# Minibinder variants against a PH domain-containing protein from Actinocorallia

Target, a PH (Pleckstrin Homology) domain-containing protein: MVRLERAVRGKLGLERGERVLAVAGTRGGSHVVVSRFALFVPDGEGGFQRVPWERVLRASWNGEWLHVWGDDGEHHIRLTEPGSVPELVQERVTSTVVVTRYFAFGDDGGVRVVGRKATHGKPSPAPDGLLWSLVYDDDLDATDPGVKNKAEQLLLAVRREIGL

Starting binder: MTKEEKINKILAILLKVGLSHEPFSGKELEEQYEFYEKNKGKMKTLQEIHDALFKLQEKIEERKREKKNQ

The two are predicted to dock like this:
């Protein structure tokens, strides 16, 4: 467990029973904080944005930058004191996955349809209790309407299959 | 087997042994499938499968870091 100053801890807004599992220092003198239920990233205003793990679609670590793709957008955070944060982020993101299905788009890569569960026991707002997302290979243009439409149809098909 | 079928098989294995698939492209996942198939007779337990695939994933990530630093 990495120590976290009381003033910083107070800004997280932790839920009842939620404990800090790991802390990393950022380039700007702030922190990335990991709990069992959420990732906390700097909001640029001296506080933190809480990102529940089931809303984190993908994460990667290149030795300097933590990249987080959430359904709220991307977070690119330079860590100067990473500690165990990169490893724990991967573990937490993996732990939310219930379903993953890959579909090839010919020779141009493909997409993964991913269903995730909430990590803190609150019911999902979706009827099937899962949060659904798409992860596009780097070779695909995720802004291409044809790619998006095909991927969305595949997501709906997987969701219908699982809903029975 | 098609590329799609190979990738879906390795995704199931990665989830079963508790390894992340999200950092890897379809091509990198296919690489992990081919490694698994080549070596599956030598890996008898889930722990052995985990350890071998984890090692490969670290090599893939190091290769990606080296490309970025050029």
């Amino acid at each position: 467990m990495v120590r976290l100053e009381r003033a910083v801890r107070g800004k997280l807004g932790l839920e009842r029973g939620e404990r800090v599992l790991a802390v990393a220092g950022t380039r700007g003198g702030s922190h990335v904080v990991v709990s069992r239920f959420a990732l906390f990233v700097p909001d640029g205003e001296g506080g933190f944005q809480r990102v529940p793990w089931e809303r984190v679609l993908r994460a990667s670590w290149n030795g300097e930058w933590l990249h987080v793709w959430g359904d709220d957008g991307e977070h690119h955070i330079r860590l100067t004191e990473p500690g165990s944060v990169p490893e724990l982020v991967q573990e937490r993101v993996t732990s939310t996955v219930v379903v993953t299905r890959y579909f090839a788009f010919g020779d141009d890569g493909g997409v993964r349809v991913v269903g995730r569960k909430a990590t803190h026991g609150k019911p999902s707002p979706a009827p099937d209790g899962l949060l659904w997302s798409l992860v596009y290979d780097d070779d695909l243009d995720a802004t291409d309407p044809g790619v998006k439409n095909k991927a969305e149809q595949l997501l709906l098909a997987v969701r219908r299959e699982i809903g029975l | 087997m098609t590329k799609e079928e190979k990738i879906n098989k390795i995704l199931a294995i990665l989830l079963k042994v508790g390894l992340s698939h999200e950092p890897f492209s379809g091509k990198e996942l296919e690489e992990q499938y081919e490694f698994y198939e080549k070596n599956k007779g030598k890996m008898k337990t889930l722990q052995e499968i985990h350890d071998a695939l984890f090692k490969l994933q670290e090599k893939i990530e190091e290769r990606k870091r080296e490309k970025k630093n050029q």

All structures and binding outcomes here came from computed predictions of the interface, not from measurements.

## The helices and the target's strands

The variant with N to E at position 8 lost predicted affinity against the starting design, which served as the baseline. Like N8, the glutamate hydrogen-bonded to the backbone of target Y102, but it packed against R101 instead of Y102. Binder H21 also left target T100. The lost packing may have been the cost.

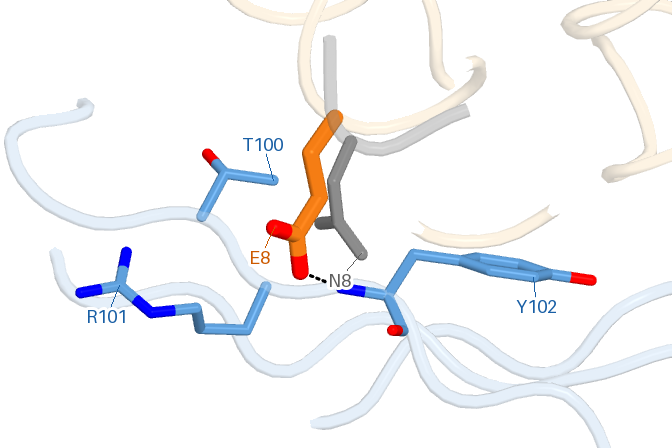
N to E at binder position 8 near target T100, R101 and Y102, with the old side chain gray, the new one orange and target residues blue. Only one of the repeated predictions is pictured each time, with dashes for its possible hydrogen bonds; the discussion ignores those that don't recur across predictions.

Modelling G to M at position 26 suggested poorer binding. G26, in helix 2, had made a backbone hydrogen bond to target D137. Methionine lay against target Y102, D108 and G109 without that bond, apparently an unfavorable trade.

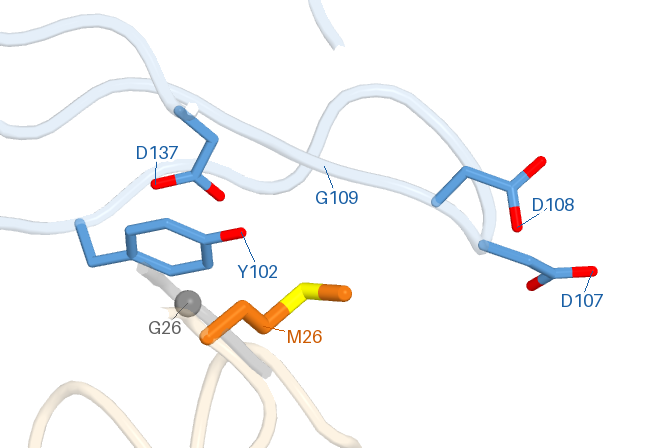
G to M at position 26, with target Y102, D108, G109 and D137.

Per the model, E to W at position 61 probably did not alter affinity. This helix 3 glutamate had only grazed the target's own W61. The new ring packed against target W69, but the aromatic contact brought no evident benefit.

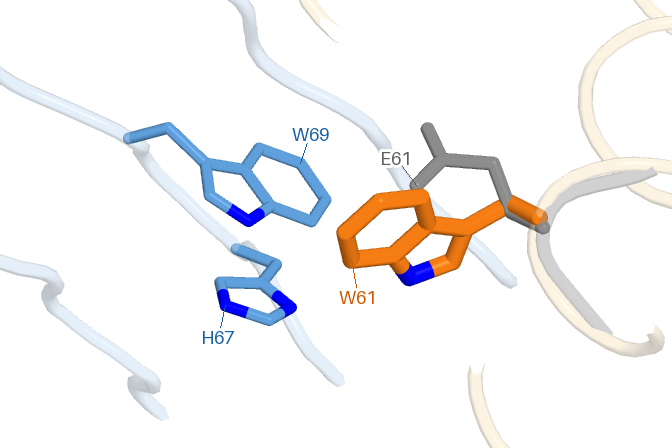
E to W at position 61, with target H67 and W69, the old binder overlaid on the new pose.

Predicted affinity after E to I at position 4 stood far below the baseline's. E4, in helix 1, had rested on target F103 and hydrogen-bonded to the A104 backbone. Isoleucine packed against Y102 and A104, but its hydrocarbon side chain could not supply that bond.

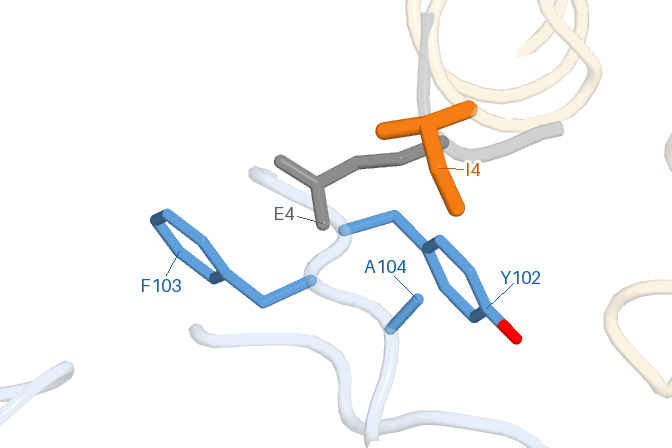
E to I at position 4, with target Y102, F103 and A104.

E to K at position 22 sent computed binding sharply down. This loop glutamate had formed a salt bridge with target R116 and a backbone hydrogen bond to R58. Lysine made neither, lying against target L57 in a shifted pose. A positive charge plausibly suited this arginine-rich area poorly.

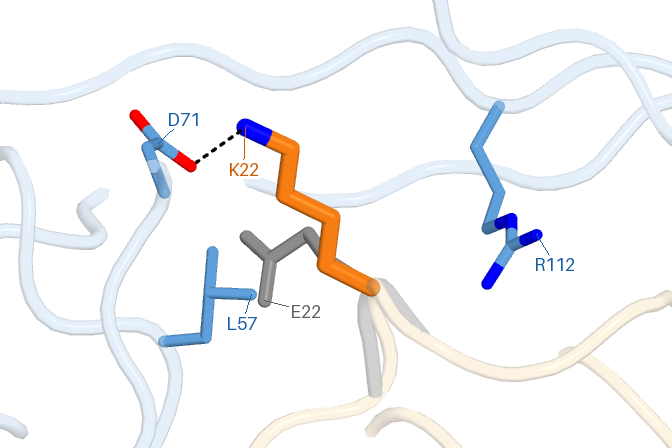
E to K at position 22, with target L57, D71 and R112, the old binder overlaid on the new pose.

With L to T at position 15, the binder was expected to bind worse. L15 had packed against target V97, whereas the shorter, more polar threonine found no stable contact. Helix 1 seemed to need hydrophobic reach here.

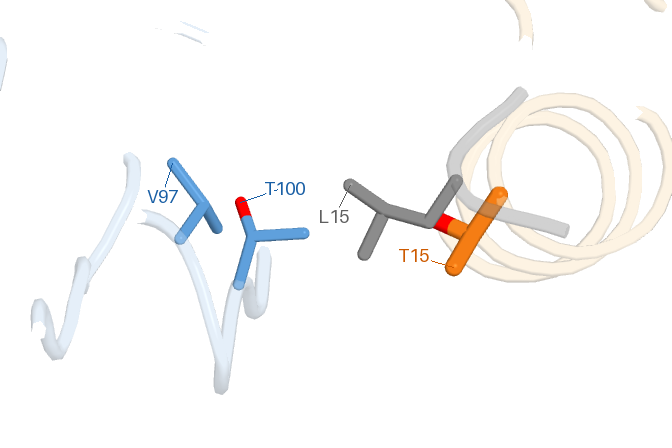
L to T at position 15, with target V97 and T100.

The variant with K to N at position 68 kept about the same predicted affinity. Both side chains merely brushed target N62, consistent with the end of helix 3 contributing little.

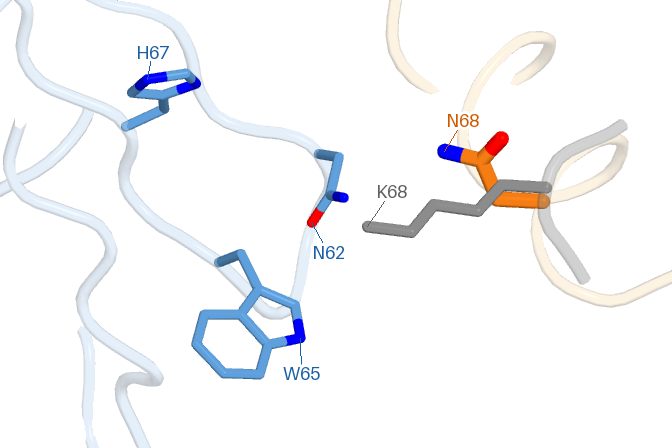
K to N at position 68, with target N62, W65 and H67.

Modelling E to R at position 4 suggested much poorer binding. Arginine preserved the packing on target F103 but, like isoleucine, lost the hydrogen bond to the A104 backbone. That shared loss pointed to the bond as the important feature.

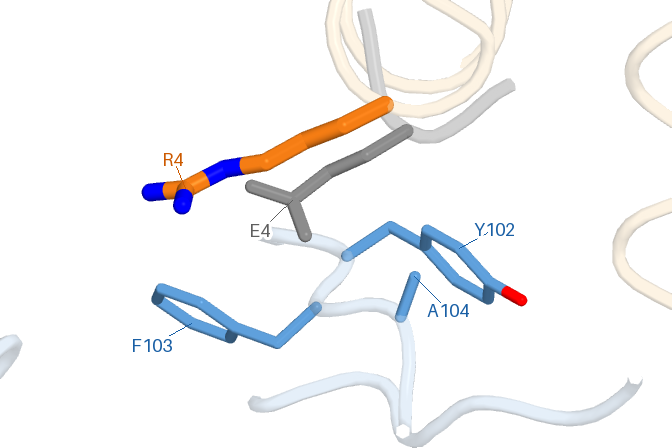
E to R at position 4, with target Y102, F103 and A104.

Per the model, L to F at position 11 probably lowered affinity greatly. L11 had sat against target T100 and R112. Phenylalanine added R101 and Y102, while binder L29 lost touch with R112. The ring may have been awkward to accommodate in this design.

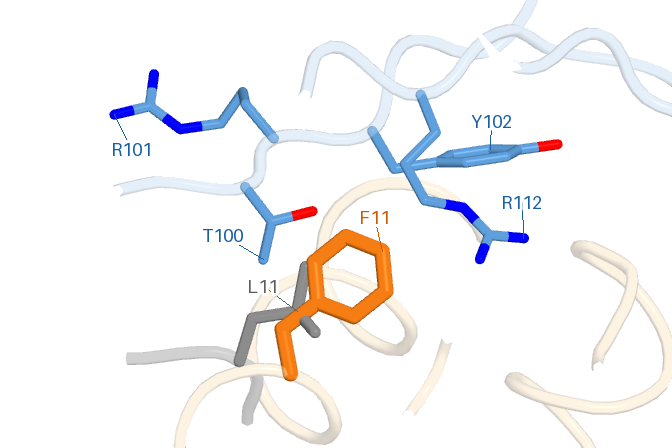
L to F at position 11, with target T100, R101, Y102 and R112.

Predicted affinity after L to K at position 11 fell far below the baseline's. No reliable pose emerged, so the new contacts were unknown. Replacing leucine with a positive charge beside target R112 was a plausible cause.

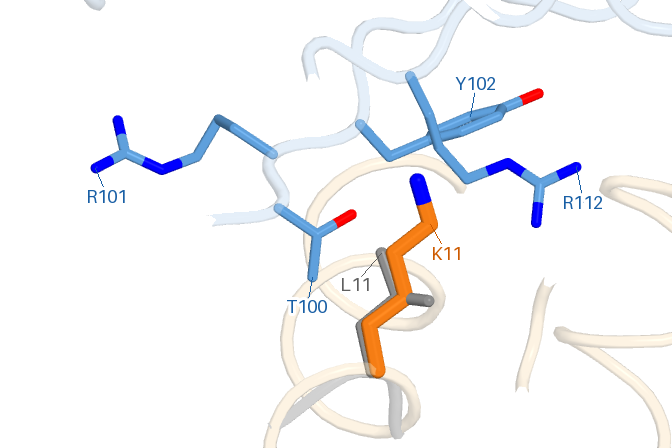
L to K at position 11, overlaid on the earlier pose, with target T100, R101, Y102 and R112.

## The binder's loop and its flanking helices

S to Q at position 25 moved computed binding up. The loop serine had scarcely reached target D137. Glutamine packed against D138 and hydrogen-bonded to its backbone, suggesting that a longer polar side chain could span the gap. This variant became the baseline, and Q25 was carried forward.

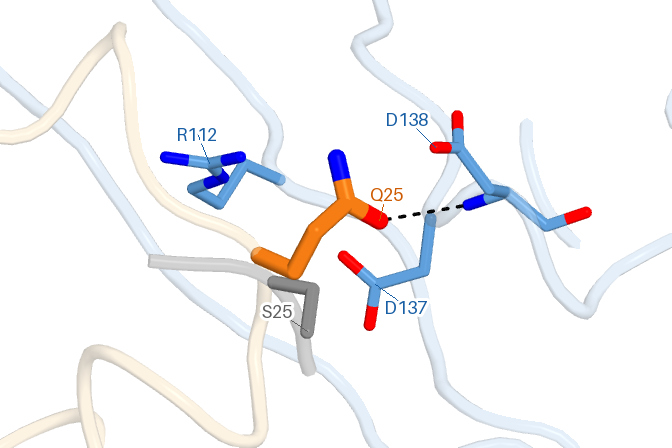
S to Q at position 25, with target R112, D137 and D138.

With G to A at position 18, the binder was expected to bind much worse. G18 had only skimmed target E91 and R92, and the variant gave no dependable pose, so contacts did not explain the drop. The loop may have needed a backbone shape that glycine adopts more readily.

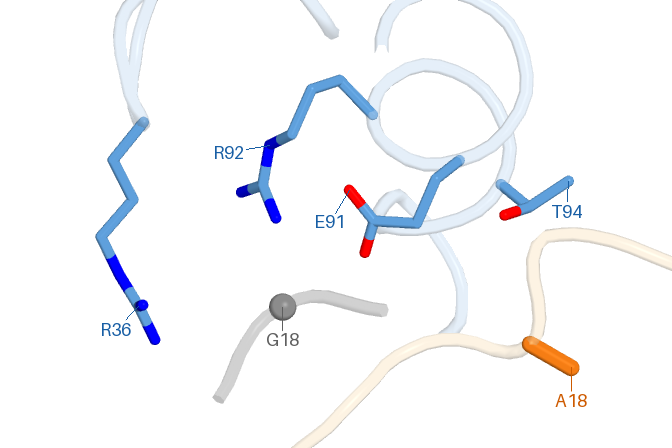
G to A at position 18, overlaid on the earlier pose, with target R36, E91, R92 and T94.

The variant with L to F at position 11, now alongside Q25, roughly kept its predicted affinity. The ring again added target R101 and Y102 to leucine's contacts. This time binder L15 also reached target T94, and the backbones of binder G18 and S20 bonded to target E91 and Q90. Tolerance of the ring apparently depended on its surroundings, and L11 was retained.

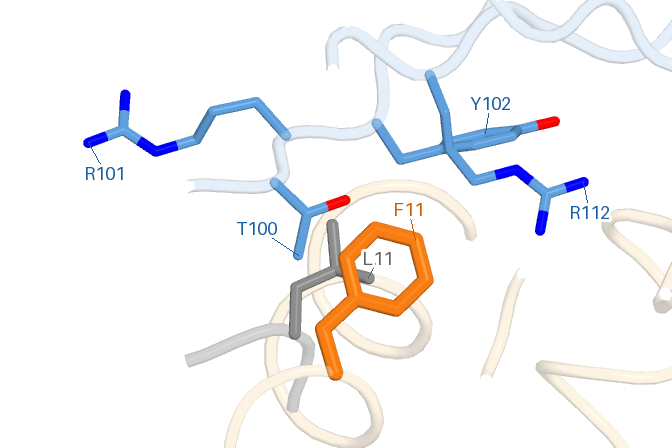
L to F at position 11 in the Q25 design, with target T100, R101, Y102 and R112.

Modelling L to F at position 29 suggested essentially unchanged binding. Either residue packed against target R112, but the pose shifted. Binder E22 gained a salt bridge to R112, while binder H21 and F24 each lost a hydrogen bond to it. These and other exchanges may have cancelled out.

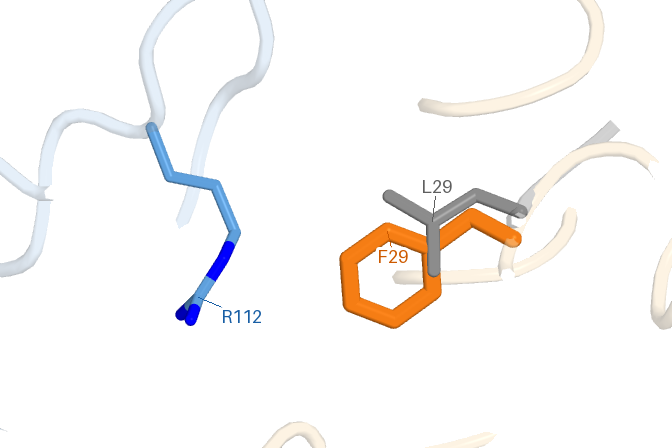
L to F at position 29, with target R112.

Per the model, L to K at position 11 probably cut affinity steeply on this baseline too. Again no trustworthy pose replaced leucine's packing on target T100 and R112, reinforcing the inference that positive charge was unwelcome there.

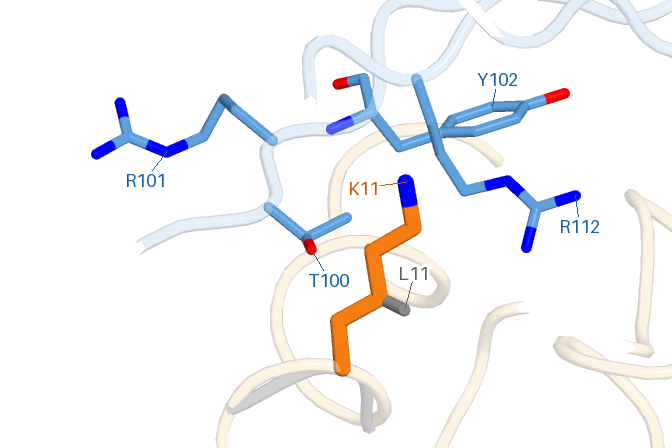
L to K at position 11 in the Q25 design, overlaid on the earlier pose, with target T100, R101, Y102 and R112.

Predicted affinity after L to N at position 11 stood far below the baseline's. Asparagine lost target T100 and hardly met R112, the pose moved, and binder L29 also left R112. Since even a neutral polar residue fared badly, the site appeared to need a hydrophobic one.

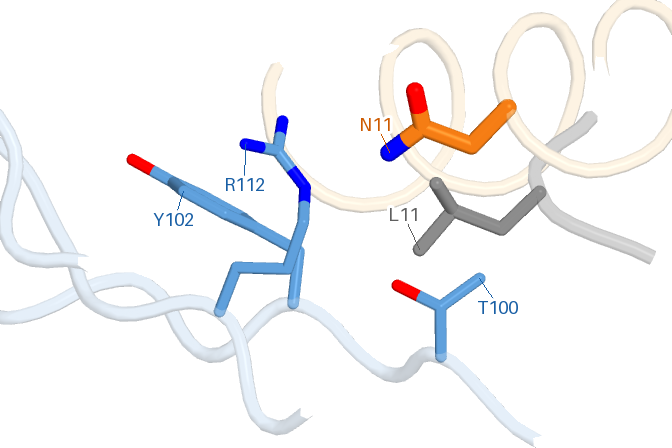
L to N at position 11, with target T100, Y102 and R112.

N to E at position 8, applied to the Q25 baseline, took computed binding sharply down. Glutamate kept the bond to the target Y102 backbone and formed a salt bridge with R101, and new packing appeared elsewhere. As before, its packing on Y102 vanished, although the contacts did not explain why the drop was larger.

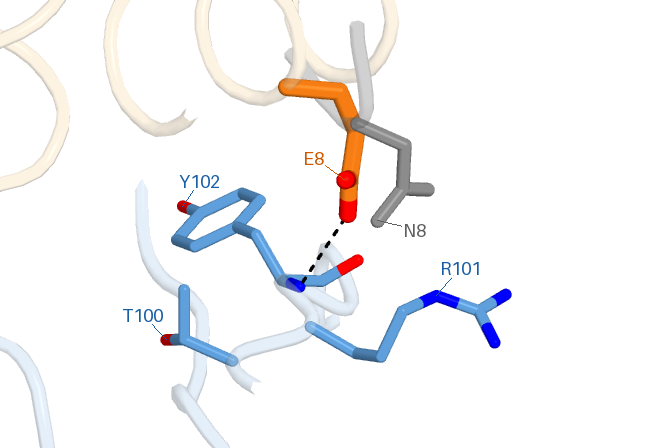
N to E at position 8 in the Q25 design, with target T100, R101 and Y102.

With S to N at position 20, the binder was expected to bind about equally well. Serine had lightly touched target T94 in this baseline, whereas N20 hydrogen-bonded to the target A59 backbone and, through its own backbone, to Q90. The pose shifted, costing binder E22 its bridge to target R116 and binder H21 and F24 their backbone bonds to R112, which perhaps offset the gains.

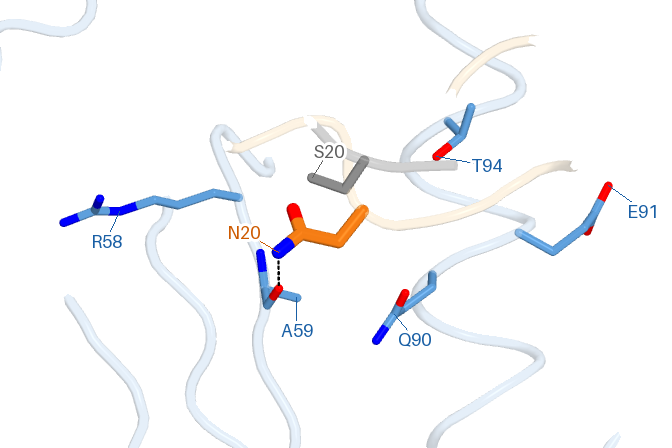
S to N at position 20, with target R58, A59, Q90, E91 and T94.

The variant with E to G at position 22 gained predicted affinity and became the baseline. The salt bridge to target R116 gave way to a backbone hydrogen bond to R112. In the shifted pose, the backbones of binder L19 and S20 bonded to target T94 and binder P23 packed on target S60, although L29 left R112. Glycine's flexibility may have let the loop settle more closely. The bridge was evidently dispensable, so its loss alone was unlikely to explain the lysine result.

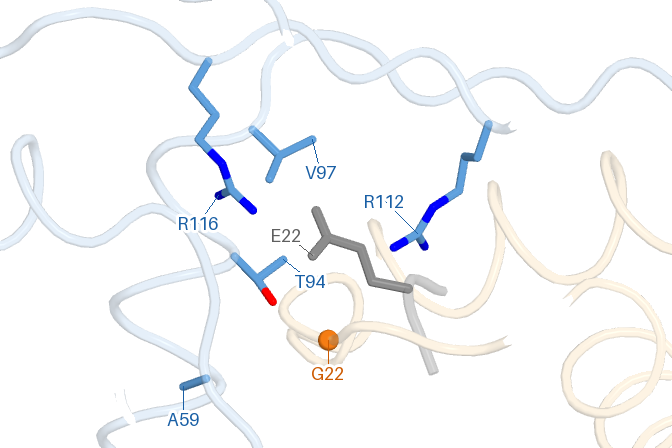
E to G at position 22, with target A59, T94, V97, R112 and R116.

## The complex as a whole

The best design combined two mutations, S to Q at position 25 and E to G at position 22. It was predicted to bind far better than the start, with a confidently modelled interface.

Its sequence: MTKEEKINKILAILLKVGLSHGPFQGKELEEQYEFYEKNKGKMKTLQEIHDALFKLQEKIEERKREKKNQ

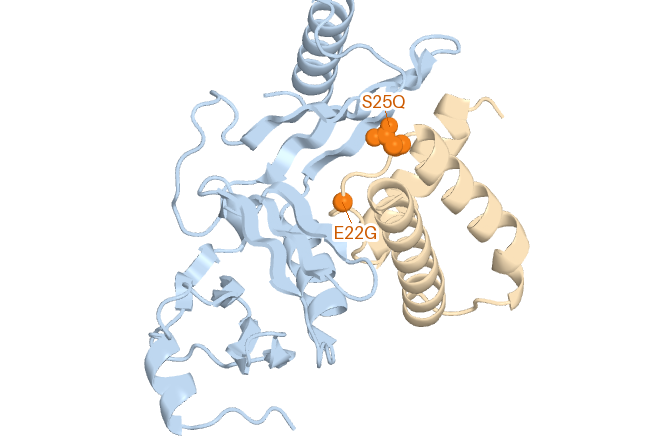
The whole complex, with the target pale blue, the binder pale orange and the mutated positions 22 and 25 as orange spheres.

## What the target wanted from a binder

Along helix 1, the predictions favored glutamate at position 4 to bond with the target A104 backbone, and neutral asparagine at 8 to both bond with and pack on target Y102. They favored leucines at 11 and 15, against target T100, R112 and V97. Polar replacements lowered predicted affinity at both sites, and phenylalanine at 11 at best broke even.

In and beside the loop, they favored glycines at 18, 22 and 26, whose backbones bonded to target E91, T94, R112 and D137, and a long polar glutamine at 25 to reach target D138. Helix 3 also met the target in the best design, notably through binder F54 and E58 at target W61, though neither was varied.

The predictions argued against positive charge at binder positions 4, 11 and 22, and against enlarging G18 or G26. Extra aromatic contacts or a new salt bridge did not reliably help, whereas both mutations that raised predicted affinity added hydrogen bonds involving backbone atoms.